# Variants of a minibinder against a DUF3077 domain-containing protein

The target was a DUF3077 domain-containing protein from Enterobacteriaceae.

Target sequence: MEDKKFEVDAGVEKEIIECFIGFIPPDTLPQLTEVAARMMAAAAIDKAVEMGKELNLTPEEAINRLLISLKYGHEMLERGETIH

Starting binder sequence: SRRKKIAKIIRRGLESDDDKEALKELKEVVETPEDKLIKKLYKVFKAFLKIFKKWIKLVKRKDKDEDGKEDVKYLEEIADMMIEKIVDFAENFN

Computed backbone of the complex, before any changes:
Amino acid sequence: MEDKKFEVDAGVEKEIIECFIGFIPPDTLPQLTEVAARMMAAAAIDKAVEMGKELNLTPEEAINRLLISLKYGHEMLERGETIH
Amino acid sequence: SRRKKIAKIIRRGLESDDDKEALKELKEVVETPEDKLIKKLYKVFKAFLKIFKKWIKLVKRKDKDEDGKEDVKYLEEIADMMIEKIVDFAENFN
Repeated sequence: MEDKKFEVDAGVEKEIIECFIGFIPPDTLPQLTEVAARMMAAAAIDKAVEMGKELNLTPEEAINRLLISLKYGHEMLERGETIH
Repeated sequence: SRRKKIAKIIRRGLESDDDKEALKELKEVVETPEDKLIKKLYKVFKAFLKIFKKWIKLVKRKDKDEDGKEDVKYLEEIADMMIEKIVDFAENFN
């Protein structure tokens, strides 16, 4: 039981994957898009949990913080630039 | 080996701002259907990394006021890890 088994909430994981899909050009073949998004999400989740330990965050808190950051960045990029 | 050469070219292309030289080198080395799939995947990741790095810059500018430079650090390290995973995939894919 000391071998750590952290389970990512399937709903949160799905949202992270969908955010990464949004960063991939829409004319990409669907199979390539899925592979790329899943690889990126897995890497991002692992890194977020690892770095969250330094900030005294639970894995869940670290992953939710990652998701919020991804959603914010994605929305900003979709606009291209902020015009005021 | 050819796979190691492909992986080395891909790493260089993903780490640099300009991938024209990497694409030329890949054209000379890519032979099998598997190599061609890897080249397609490289193009997807390169396009993604360009967009992702722009996003990191936007977060950096905003981060001065609140959610800390720690979010930027996460994102930069995530980009580096993605490059490693792509390179590993290119070297080991059958």

All structures and binding outcomes described here were computed predictions, and none was measured experimentally.

## Binder helix 3 and the surface around target I24

The first variant carried V44W. In the starting binder, which served as the initial reference, V44 rested against target I24, T28 and L32. With this swap, the design ended up a weaker predicted binder. It could not be placed confidently on the target, possibly because tryptophan was too large for the valine's site.

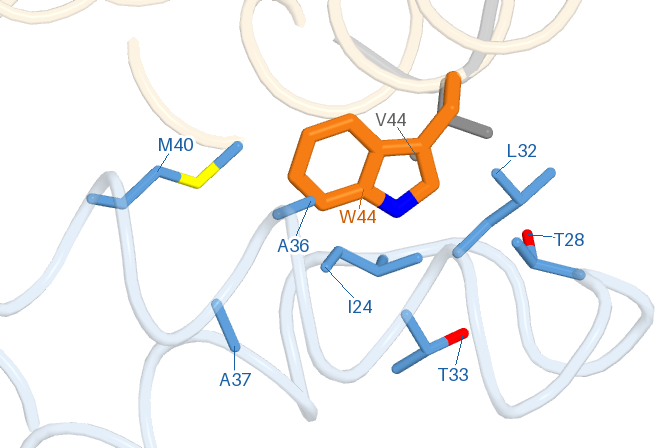
V44W laid onto the reference pose, with the old side chain gray, the new one orange and target residues, including I24, T28 and L32, blue. These views use one predicted model apiece and draw its polar contacts as dashes; the text follows the consensus of the predictions, so the two can differ.

F48G removed a ring that contacted target F20, F23 and M40. The variant was expected to bind far more strongly and became the reference. Glycine only grazed the target, but binder F52 now reached target F20. Removing the ring may have relieved crowding and let neighboring side chains settle.

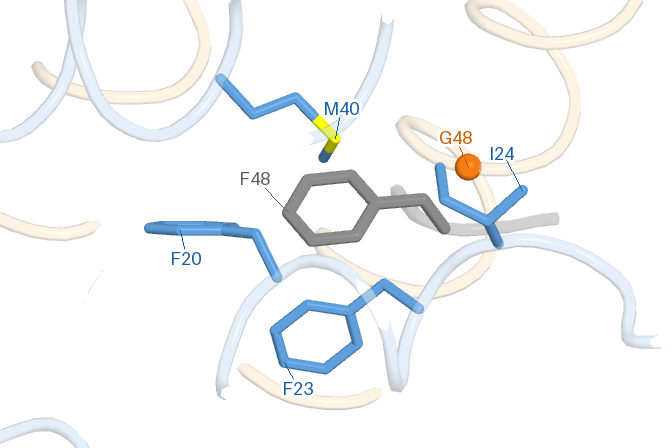
F48G beside target F20, F23, I24 and M40.

## The adjoining faces of binder helices 3 and 4

W55F+Y74F+I78L altered both helices. On helix 3, W55 had touched target F23, L70, G73 and L77; on helix 4, Y74 had met target M51 and L66, and I78 target A44 and K47. Predicted binding fell sharply. F55 lost target L70, F74 added target K47 and A48, and L78 kept the same partners. Binder M82 and K85 lost target A43 and A42, respectively, suggesting a shift in helix 4, though no single swap could be blamed.

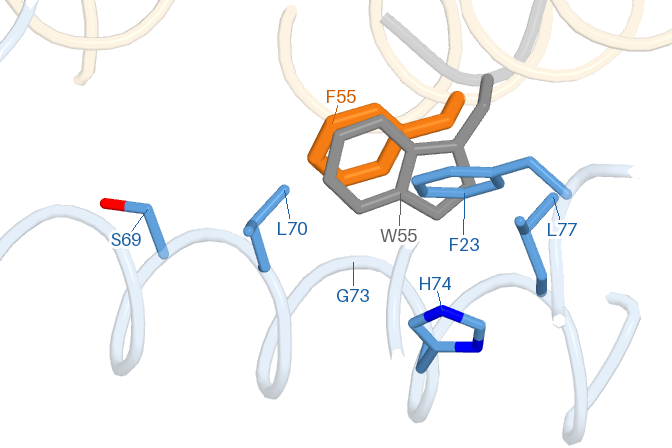
W55F beside target F23, L70, G73 and L77.

In L58W+K62Y+V72M, the original L58 had grazed target L77 and T82, K62 had touched target M76 and formed a salt bridge with target E81, and V72 had no stable partner. These swaps left a much weaker binder in the prediction. W58 reached target M76, but neither Y62 nor M72 held a contact. Disengagement of position 62 may have contributed.

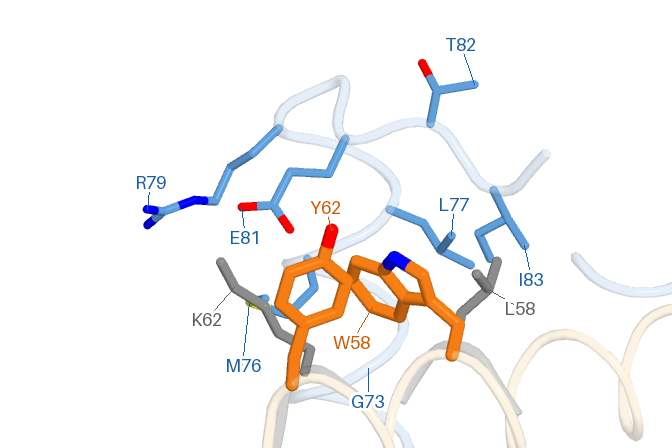
L58W+K62Y near target M76, L77 and E81.

W55L alone replaced the indole lying against target F23, L70, G73 and L77. This variant was predicted to bind more weakly than the reference. Leucine kept all but target L77, while binder K62 moved from target M76 to Y72. Reduced coverage of the hydrophobic target L77 was a plausible cost in this background.

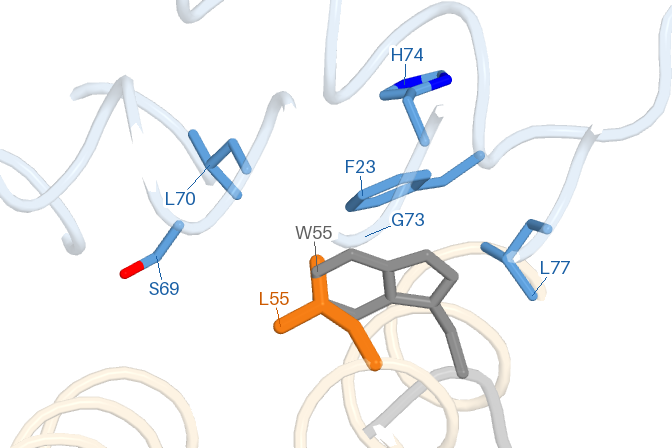
W55L beside target F23, L70, G73 and L77.

Y74S+E77R+M81I changed helix 4, where Y74 had touched target M51 and L66, E77 had paired with target K47, and M81 had met target A43. Modelled binding dropped steeply, and no reliable bound arrangement emerged. Replacing an acid with arginine beside a lysine could have introduced repulsion, but that swap was not tested alone.

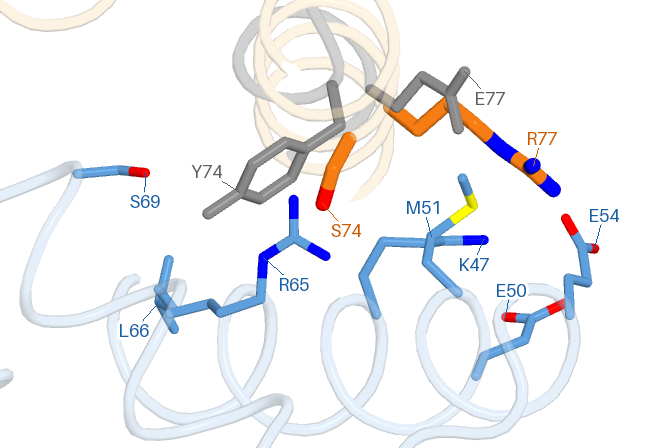
Y74S+E77R near target K47, M51 and L66.

W55F+K62D+Y74E replaced the tryptophan on the target F23 patch, the lysine at target M76 and E81, and the tyrosine on target M51 and L66. The design ended up with about the same predicted binding as the reference, which was retained. F55 lost target L77, and D62 traded the salt bridge for a hydrogen bond to target Y72. E74 touched target A48 and M51 and paired with target R65. The new polar contacts may have offset the losses.

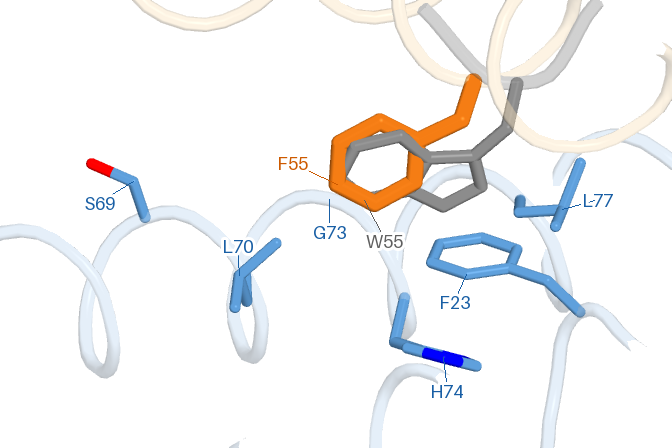
W55F among target F23, S69, L70, G73 and L77.

In I51K+W55T+M81A, I51 had touched target F23, W55 target F23, L70, G73 and L77, and M81 target A43. The variant was expected to bind more strongly, and all three swaps were carried forward. K51 kept target F23 and formed a salt bridge with target E81, while A81 met target A43 and K47. T55 retained target L77, unlike leucine or phenylalanine, and binder F52 took over target L70. Smaller side chains may have allowed a closer fit, although their individual effects were unresolved.

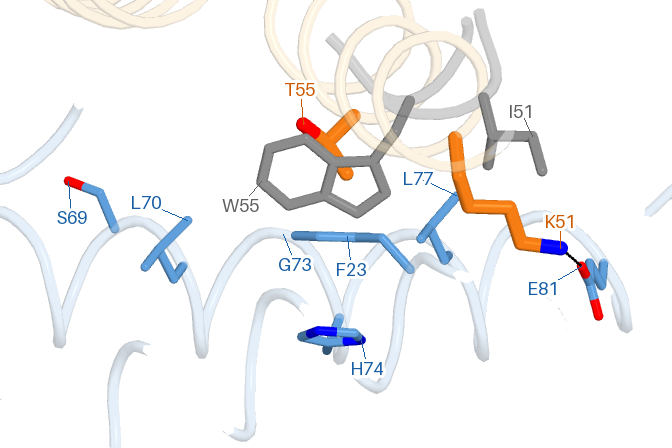
I51K+W55T near target F23, G73, L77 and E81.

## Binder helix 4 along target M39 to M51, and its helix 3 neighbors

I78W enlarged a residue seated among target A44, K47, A48 and M51. Computed binding went down. Tryptophan kept target K47 and M51 and reached L66, but lost both alanines, and binder Y74 lost target R65. The shallow surface formed by the alanines probably suited the compact isoleucine better.

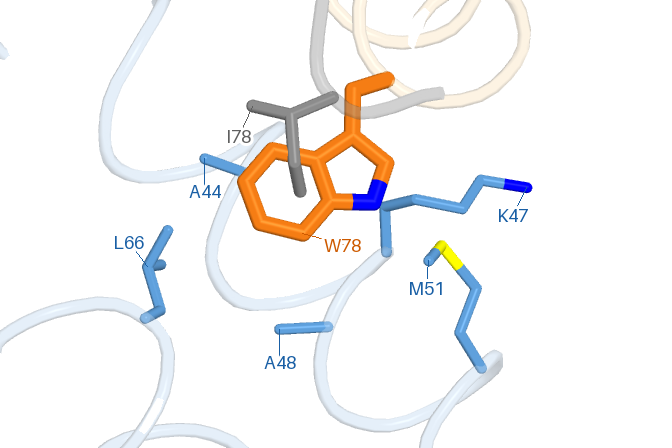
I78W beside target A44, K47, A48, M51 and L66.

A81T replaced the alanine facing target A43 and K47. With threonine there, the design became a far weaker predicted binder. T81 retained only target A43, and binder Y74, I78 and K85 lost target R65, M51 and M39, respectively. A side chain branching so near the backbone may have disturbed the seating of helix 4.

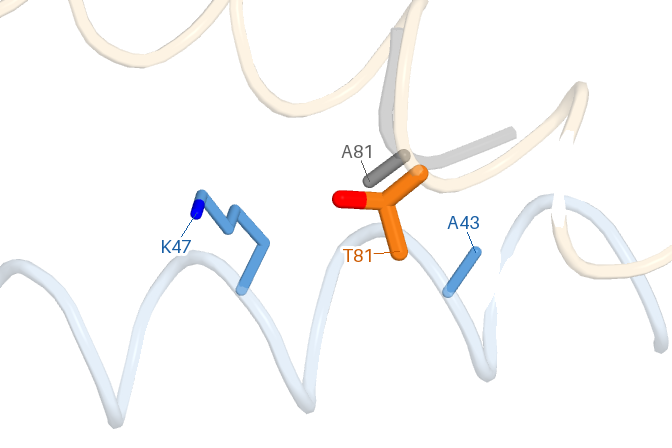
A81T beside target A43 and K47.

In F45M+L58I+A81R, F45 had contacted target M40, L58 target M76 and L77, and A81 target A43 and K47. The variant was predicted to show weaker binding than the reference. M45 added target A36 and M39, and I58 added target Y72 and G73. R81 formed a salt bridge with target E50 but lay close to the positive target K47. Repulsion, or the loss of contacts made by binder K40, V59 and Y74, may have outweighed the gains.

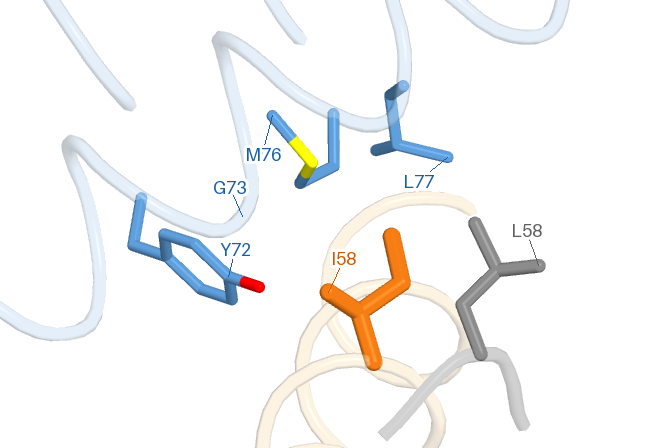
L58I beside target Y72, G73, M76 and L77.

K54V+L58V+I78W replaced residues touching, in turn, target L77, target M76 and L77, and the target patch from A44 to M51. Predicted binding declined. V54 made no lasting contact, V58 kept the leucine's partners, and W78 exchanged target A44 for L66. Binder Y74 again lost target R65, consistent with the bulky tryptophan imposing the same penalty as it had alone.

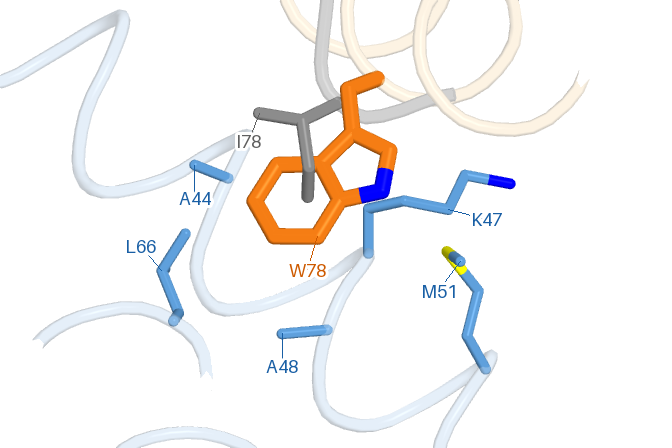
I78W among target A44, K47, A48, M51 and L66.

I86M changed a residue lying against target M39. The swap left the binder level with the reference in predicted binding and was not kept. Methionine also touched target M39, suggesting that either hydrophobic side chain could serve there.

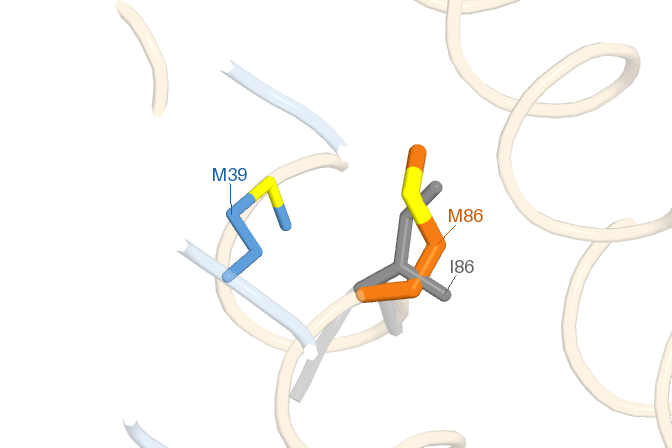
I86M beside target M39.

## The interface along target R65 to E81

K51G removed the lysine that touched target F23 and paired with target E81. The variant was expected to bind on par with the reference, which stayed in place. Glycine only brushed target F23, while binder F45 gained target A36 and binder F52 shifted from target F23 to F20 and L66. Either the salt bridge contributed little or repacking may have compensated for it.

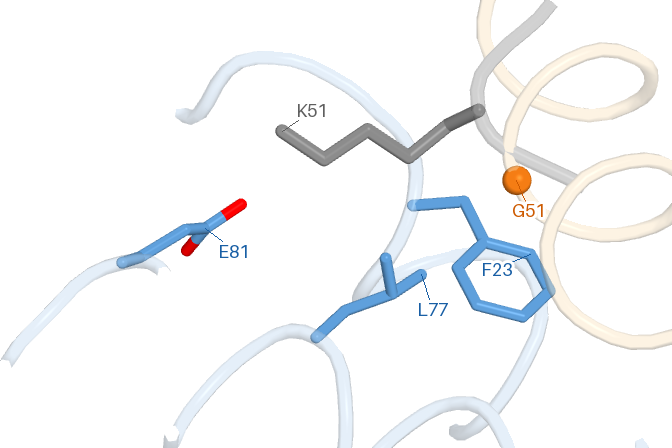
K51G near target F23, L77 and E81.

In R61K+D71L+I86M, neither R61 nor D71 had a steady partner in the reference, and I86 had touched target M39. Predicted binding rose, and this variant became the reference. K61 remained unengaged and M86 kept target M39. L71 settled against target Y72, which also gained a hydrogen bond with binder D63, and binder V59 reached target M76. Since I86M alone had been neutral, leucine against the aromatic ring was a plausible explanation, but D71L was never isolated.

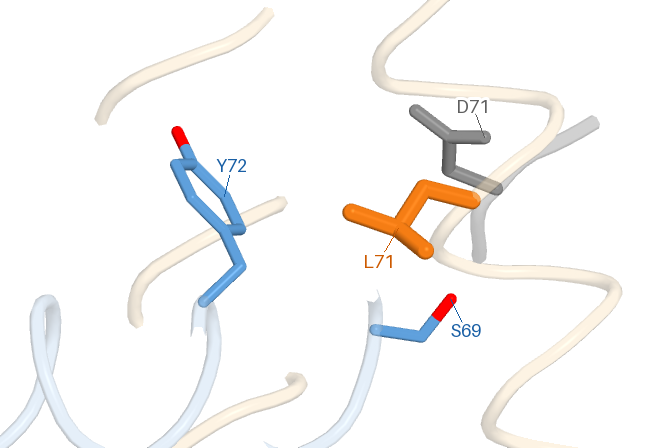
D71L beside target S69 and Y72.

In F52W+K54A+Y74I, F52 had contacted target F20, F23 and L70, and K54 target L77. Y74 had touched target M51, R65, L66 and S69 and hydrogen-bonded to the L66 backbone. The design ended up a much weaker predicted binder. W52 kept the same partners, A54 disengaged, and I74 retained only target M51 and R65. Binder K51 also lost its salt bridge, and binder T55 lost target F23 and L77, so the penalty may have arisen on both helices.

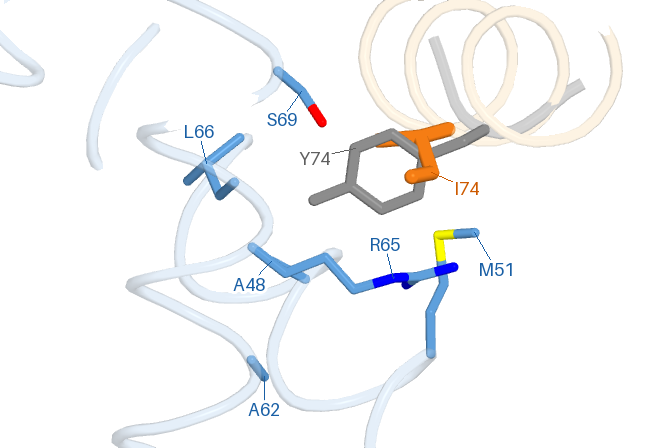
Y74I near target M51, R65, L66 and S69.

## The interface as a whole

The best design carried F48G+I51K+W55T+R61K+D71L+M81A+I86M. Its interface was modelled confidently, and its predicted binding was far stronger than that of the starting binder.

Final binder sequence: SRRKKIAKIIRRGLESDDDKEALKELKEVVETPEDKLIKKLYKVFKAGLKKFKKTIKLVKKKDKDEDGKELVKYLEEIADAMIEKMVDFAENFN

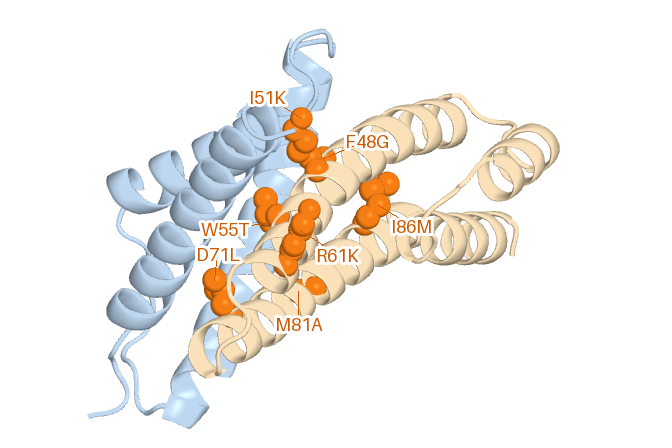
The final complex, with the target pale blue, the binder pale orange and side chains differing from the start as orange spheres.

The predictions favored two closely fitting, largely hydrophobic binder helices. On helix 3, L41, V44 and F45 covered the target surface from I24 to M40, F52 met target F20, F23 and L70, and L58 and V59 covered target Y72, M76 and L77. On helix 4, M82, M86 and F89 gathered around target M39 and M40, and the compact I78 lay against target A44 and M51. The favored design also placed leucine at 71 against target Y72, a hydrogen-bonding tyrosine at 74, and an acid at 77 opposite target K47.

Small residues were preferred at other binder positions: glycine at 48, alanine at 81 and, alongside other swaps, threonine at 55. Positions 51 and 86 tolerated the single swaps tried. The predictions argued against tryptophan at 44 or 78, phenylalanine at 48, a lone leucine swap at 55 and threonine at 81. Less certainly, because the evidence came from combined swaps, they also disfavored added positive charge beside target K47.